Target, the HRDC domain of the Caenorhabditis elegans ATP-dependent helicase wrn-1: PEKIDQLRSRLDDIRVGIANMHEVAPFQIVSNTVLDCFANLRPTSASNLEMIDGMSAQQKSRYGKRFVDCVVQFSKETGIA

Starting binder, a nanobody (VHH): EVKLVESGGGLVQPGGSLRLSCAASGFTSPPIVTGWYRQTPGKQRDLVADILFNGSADYGDSVKGRFTISRDNTKNTVYLQMNSLKPEDTAVYYCARSEKDGGEYYAYWGQGTQVTVSS

Computed backbone of the complex, before any changes:
């Protein structure tokens, strides 16, 4: 539970960090609902992005790997599956 | 006082290579994203490459396979290795960094370094 909240916060940091460099609003990267799905479902590969509702093909292509890599790294650090 | 200093630009022939460096100083928070953008006169800045705090790298379509971004945390420096350079790569290259400090997000930009690819 605390680890899922930590992951959700890291995902948001990535979203906002990218948004700031692209000079767009964070929701233009992906929605809050998408980040919630990443935190709860924790996909570990690009093929698992199909399980994430609310992500367009362009969003999957542009940003999917970045969020997947965050999940993979977080799982290694904390030991969650 | 925080700053980003780019170096390594210059004139090179087509097919040549250059290595850009971006040295960060004065920052007290770790970066979320550090990367390289480039701009030609009259055009918007284009993403060249960036690297996340977790090591994940991304590249613009026109440079994939030719450019590599890397990071040396002991020197607070991010590098861009540019191989197989083309005249189309001629631009001012800017280092940029995004970070979170005190609950707020900040973006910082360097002054830019000129890369010219010409026969």

The site was almost entirely helical. Target I14, V16, G17, I18 and M21 formed a largely nonpolar strip, bordered by D13, N20, H22 and the loop residue E23, while a second helical stretch presented K65, R66, D69 and Q73. Numbering is sequential along each chain and follows no antibody scheme. Nothing was tested in the laboratory: all structures and effects on binding are a model's predictions.

In the starting binder, I32 of CDR1 rested against target D13, V33 covered target G17 and M21, and framework Y37 met target M21 and H22. From CDR2, L52 and F53 lay against target I14, D50 formed a salt bridge with target R66, and S56 hydrogen-bonded to target R66 and D69. CDR3 set S98 against target G17 and M21, with K100 and Y105 engaging target D13. Each design was built on and compared with the best so far, called the working design.

F53I+Y106Q was predicted to destabilize the complex and was dropped. Binder F53 had leaned on target I14, while binder Y106 only grazed target N20. The variant could not be placed reliably, so its contacts are unknown. A shorter, branched isoleucine may have covered I14 less well than the ring, but the two substitutions were not separated.

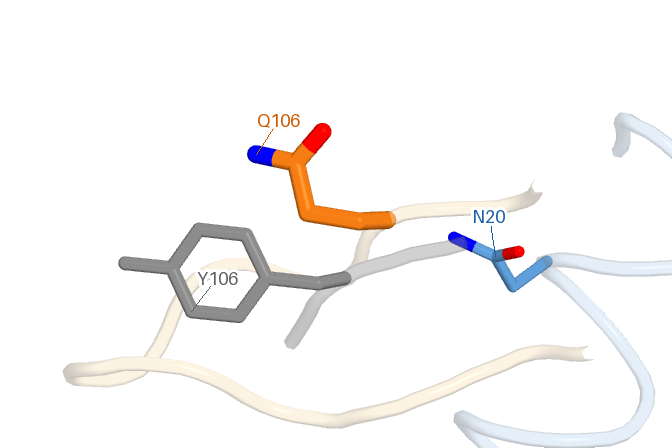
Y106Q beside target N20, with the old side chain in gray, the new one in orange and the target in blue. Dashes in these pictures mark polar contacts in a single prediction; the discussion ignores those that don't recur across predictions.

F53L+S56A was also predicted to destabilize the complex, leaving the starting sequence in place. Again no dependable binding mode emerged. Leucine removed the ring that had met target I14, and alanine lacked the hydroxyl with which binder S56 had bonded to target D69. Either loss could have mattered.

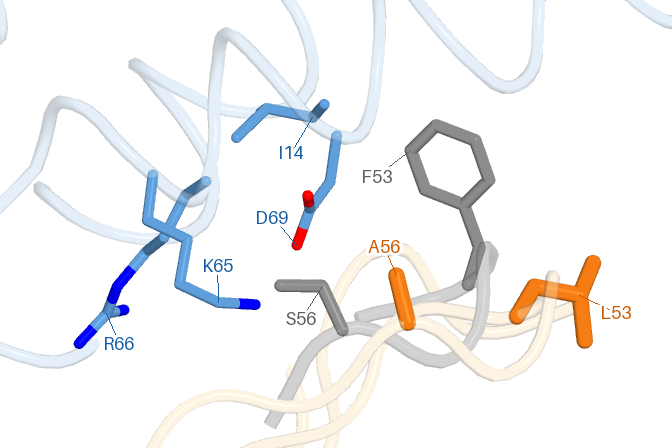
F53L and S56A with target I14, K65, R66 and D69.

A57T left the predicted stability about the same and was not kept. Binder A57 had brushed target K65 and R66, and threonine only brushed R66. Nearby, binder L52 shifted from target I14 to I18 and binder S56 let go of target D69, while binder I32 gained target G17 and Y37 bonded to the backbone of target H22. These gains and losses may have cancelled.

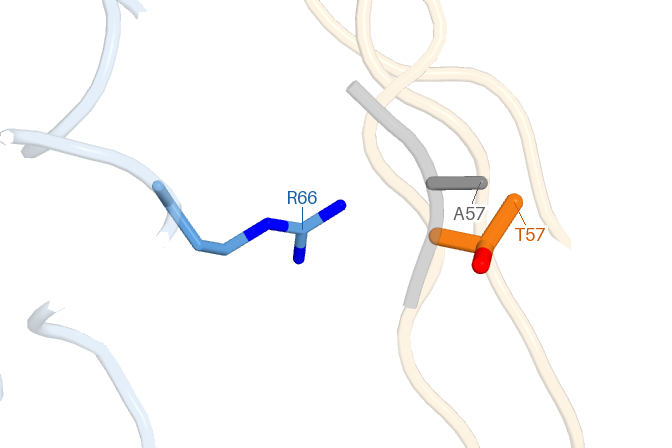
A57T next to target R66.

V33I+A107K was predicted to stabilize the complex greatly and became the working design. Isoleucine, one carbon larger than valine, covered the same target residues, G17 and M21. Binder A107 had scarcely reached target N20, whereas lysine hydrogen-bonded to its backbone. A long side chain ending in an amine suits a carbonyl near the end of a helix, where backbone oxygens often lack their usual partners. Framework L47 also settled against target M21 and H22, and binder S98 left target G17 and M21. This design alone could not apportion the gain.

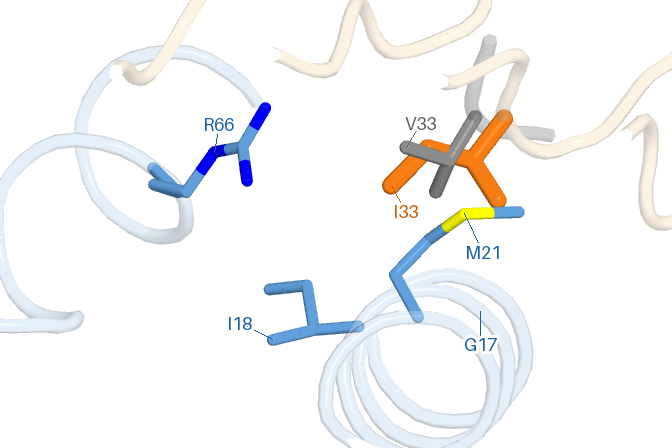
V33I among target G17, I18, M21 and R66.

With P30R+S56D+G102R, computed stability hardly changed, and the working design stood. Binder D56 kept serine's backbone hydrogen bond to target R66 and added salt bridges to target K65 and R66, but it also sat near the like charge of target D69. Binder positions 30 and 102 had no lasting contact before or after. The repulsion, or some cost of the two arginines, may have offset the new bridges.

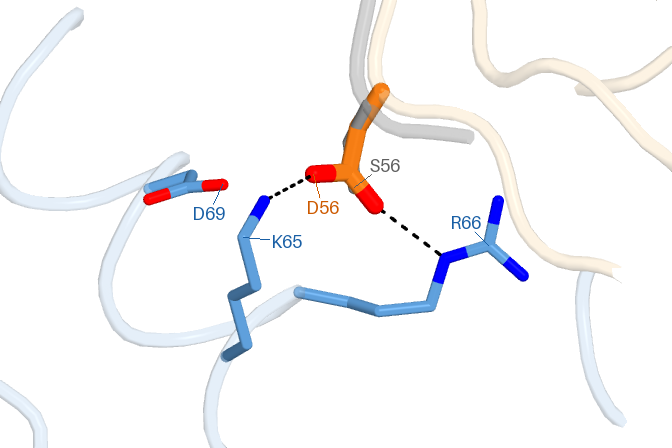
S56D with target K65, R66 and D69.

I33L+A57T+S98V was predicted to destabilize the complex and was set aside. Binder L33 still covered target G17 and M21, and T57 remained peripheral. Binder V98 lay against target G17 and N20 but could not make serine's hydrogen bond to N20. Some polar contacts appeared elsewhere, yet binder L47 lost target M21 and binder F53 lost target R10. Leucine's different branching may have disturbed the fit, though its effect was not isolated.

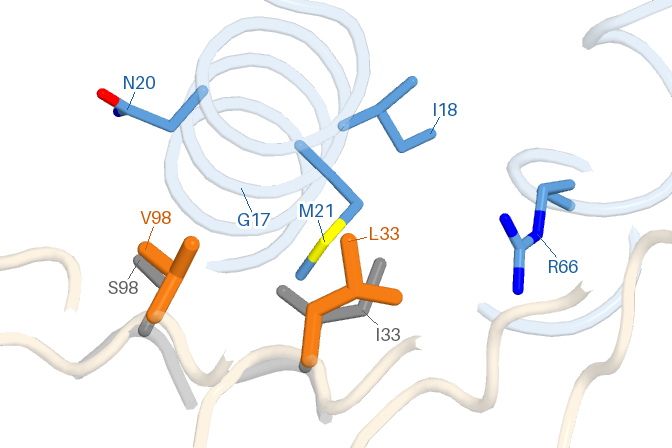
I33L and S98V with target G17, I18, N20, M21 and R66.

For P30R+E104L, the prediction was a strongly destabilized complex, and neither substitution was retained. Neither binder P30 nor E104 had held a steady contact with the target, and the variant's placement was uncertain, so the contacts do not explain the result. An indirect effect on loop shape or charge is possible.

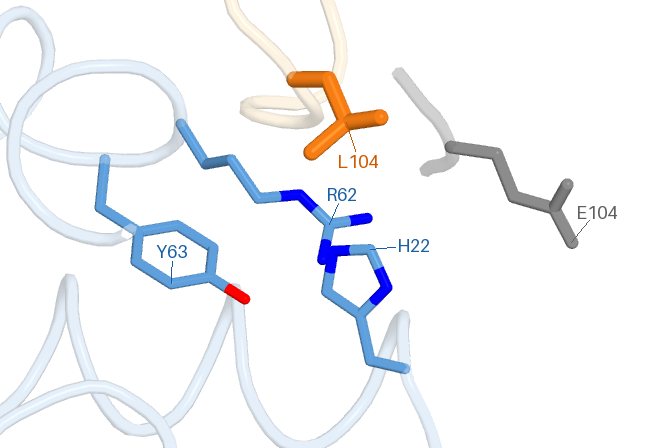
E104L with target H22, R62 and Y63, the old binder laid onto the new pose.

L52F alone was predicted to destabilize the complex severely, so leucine stayed. Binder L52 had fitted against target I14 and R66, and with phenylalanine there the model found no convincing arrangement. Both residues are hydrophobic, which suggests a problem of shape: a broad, rigid ring probably did not fit the space that leucine occupied.

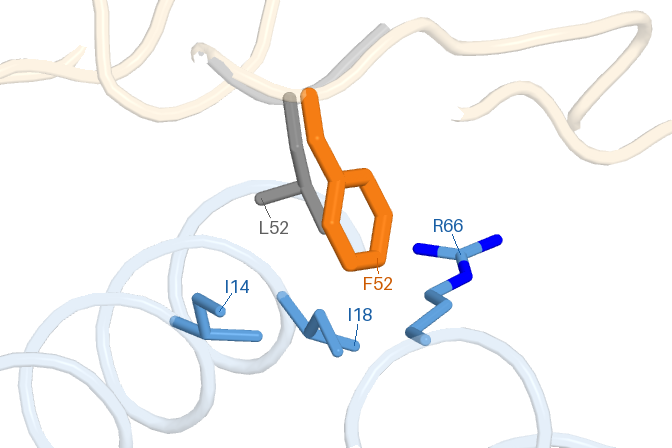
L52F with target I14, I18 and R66.

L52Q+Y105K+K107Y brought another large predicted destabilization and was discarded. It put a polar amide where leucine had met target I14, removed the tyrosine that bonded to target D13 and covered V16, and replaced the lysine that reached the backbone of target N20. With several contact points changed at once and no trustworthy structure, no single substitution could be blamed.

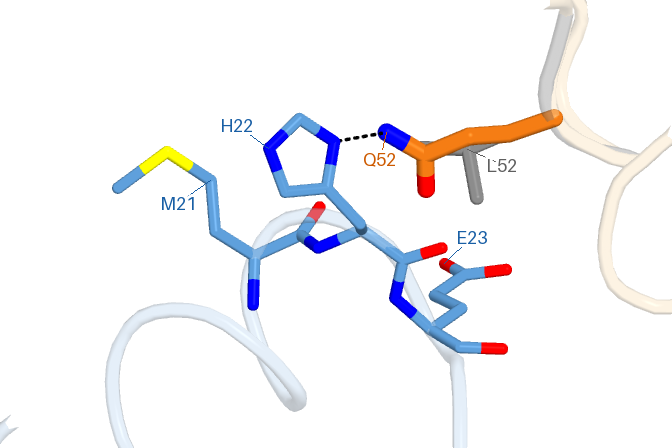
L52Q with target M21, H22 and E23, the old binder superimposed on the new pose.

The reversion I33V made little difference to modelled stability, and the working design kept I33. Valine covered target G17 and M21 as isoleucine had, although binder Y105 no longer rested on target D13. Since this variant differed from the start only by A107K, the lysine appears to have supplied most of the earlier gain. Either β-branched residue served at binder position 33.

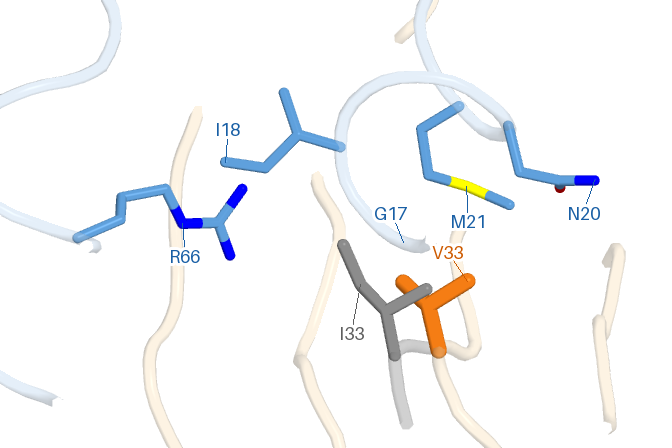
I33V with target G17, I18, N20, M21 and R66.

I33M was predicted to destabilize the complex greatly and went no further. Methionine kept target G17 and M21 and extended to I18, and binder K107 gained a salt bridge with target E23. However, binder L47 came away from target M21, and Y105 lost its close fit against target D13. Target G17 has no side chain and lets the binder approach closely, so compact valine and isoleucine may seat there better than leucine or the long, flexible methionine. Reaching more of the target did not make a better design.

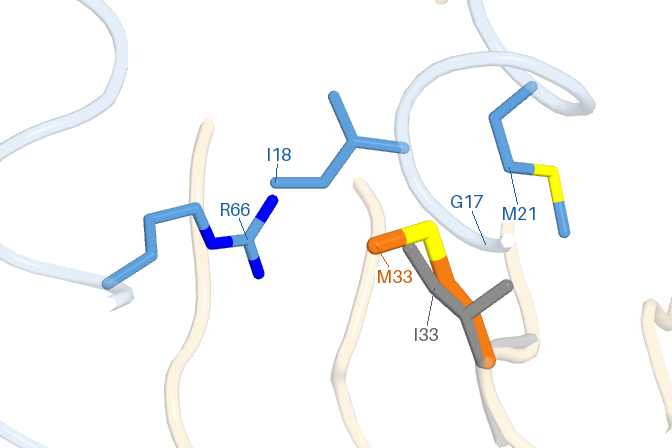
I33M with target G17, I18, M21 and R66.

S56D+A57T+S98V was predicted to stabilize the complex, and all three substitutions entered the working design. Binder D56 added salt bridges to target K65 and R66 and kept the backbone hydrogen bond to R66, despite the nearby target D69. Binder T57 only skimmed target R66, and V98 stayed against target N20 without serine's hydrogen bond. The salt bridges are the most visible explanation, but S56D had brought no net gain alongside P30R+G102R, and A57T+S98V had fared worse alongside I33L. Those companions may have masked a benefit, or the three may have worked together.

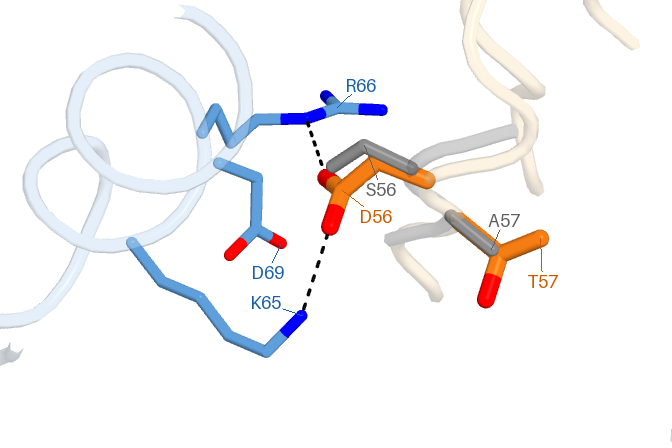
S56D and A57T with target K65, R66 and D69.

A large destabilization of the complex was predicted for D56S+K107L, which was not adopted. Binder S56 hydrogen-bonded to target R66 and D69 but gave up both salt bridges. Leucine at binder position 107 had no side-chain donor for the backbone of target N20 and made only glancing contact with N20 and M21. Binder L47 and D50 also lost target M21. Losing charged anchors on both sides of the site probably outweighed the new contacts.

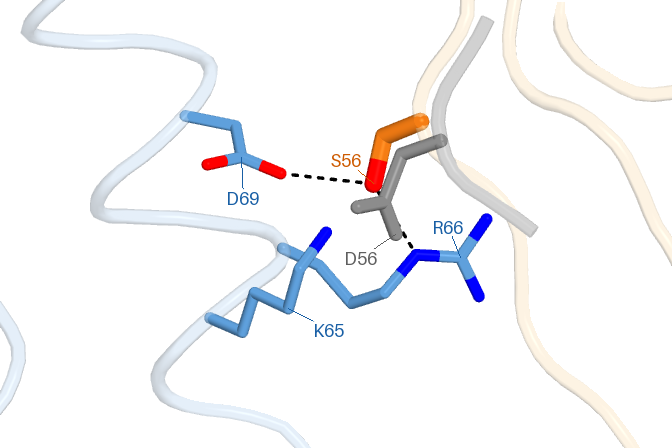
D56S with target K65, R66 and D69.

I33V+K107L was likewise predicted to destabilize the complex greatly and was dropped. Binder V33 kept target G17 and M21, but the bond from position 107 to the backbone of target N20 disappeared, and binder L47 left target M21 and H22. D56 was still present this time, and I33V had earlier been about neutral, so K107L was the likely cause.

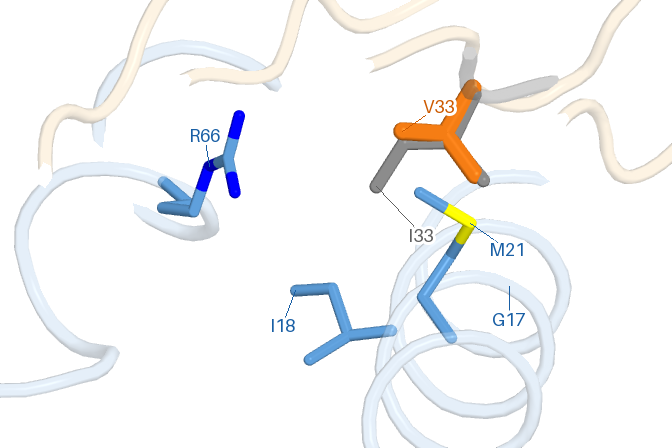
I33V with target G17, I18, M21 and R66.

N54D was computed to leave the complex about as stable as before, and asparagine was retained. Binder N54 had rested on target Q73, while aspartate made only faint contact with target I14, D69, C70 and Q73. It found no salt bridge, and the looser contact at this edge of the site apparently cost little.

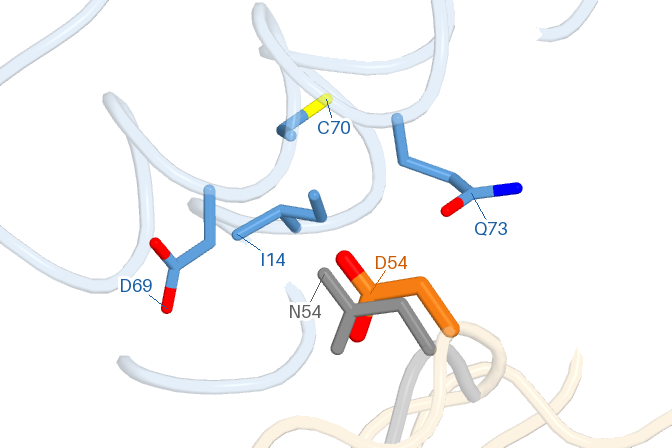
N54D with target I14, D69, C70 and Q73.

A96M+Y105H+K107Q was predicted to destabilize the complex and was not carried forward. Binder M96 lay against target N20 and M21, where alanine had hardly reached M21. Binder H105 kept the hydrogen bond to target D13 and the contact with V16, but its smaller ring no longer rested on D13. Binder Q107 contacted and hydrogen-bonded to target N20 in place of lysine's bond to the backbone, and L47 lost target H22. The result fits a preference for lysine at 107, although the other substitutions may have contributed.

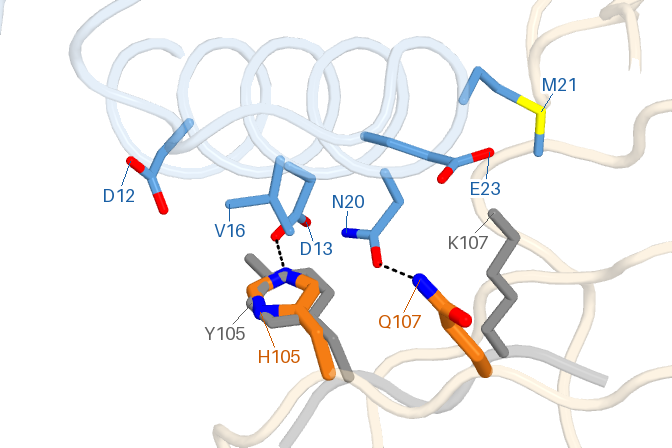
Y105H and K107Q with target D12, D13, V16, N20, M21 and E23.

P31V was predicted to stabilize the complex slightly and was kept. Neither proline nor valine at binder position 31 made a persistent contact with the target, so the contacts offer no explanation. Replacing proline may have eased the CDR1 backbone beside I32 and I33.

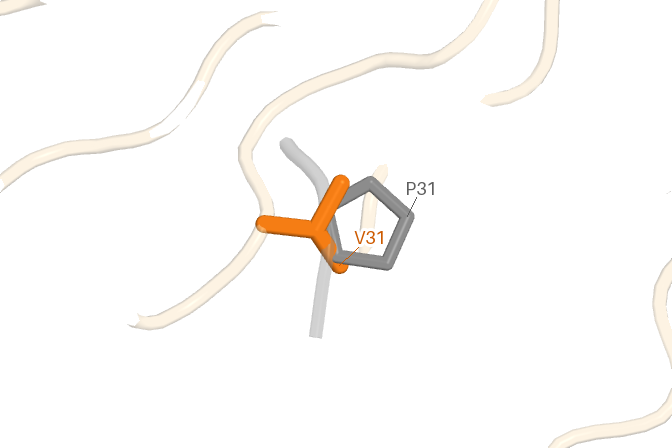
P31V, with no target residue close enough to be drawn.

The best design overall was P31V+V33I+S56D+A57T+S98V+A107K. Its complex was predicted to be far more stable than the starting one, with a confidently modelled interface.

Final sequence: EVKLVESGGGLVQPGGSLRLSCAASGFTSPVIITGWYRQTPGKQRDLVADILFNGDTDYGDSVKGRFTISRDNTKNTVYLQMNSLKPEDTAVYYCARVEKDGGEYYKYWGQGTQVTVSS

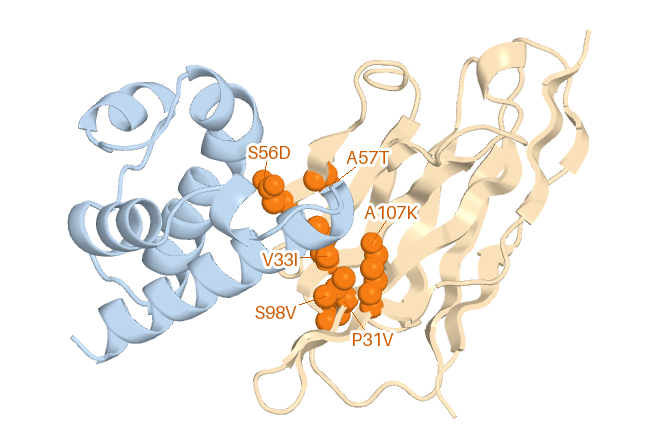
The whole final complex, with the target in pale blue, the binder in pale orange and the side chains that differ from the start as orange spheres.

The predictions favor a binder that covers the target's nonpolar strip with modestly sized side chains and secures its edges with polar ones. The best-supported choices are lysine at binder position 107, bonded to the backbone of target N20, isoleucine or valine at 33 over target G17 and M21, and leucine at 52 against target I14 and R66. Aspartate at binder position 56, facing target K65 and R66, was favored together with T57 and V98. Binder F53 on target R10 and I14, and Y105 on target D13 and V16, appear worth keeping, though they were only replaced in combination.

Several binder residues supported the final modelled interface without ever being varied: Y37 and L47 around target M21, D50 and D58 paired with target R66, R45 with target E23, and I32 and K100 at target D13. The predictions argue against methionine and possibly leucine at binder position 33, phenylalanine at 52, replacing the lysine at 107, and the pair P30R+E104L. Several disfavored designs also lost the contact between binder L47 and target M21, so that loss is a useful warning even when new contacts appear elsewhere.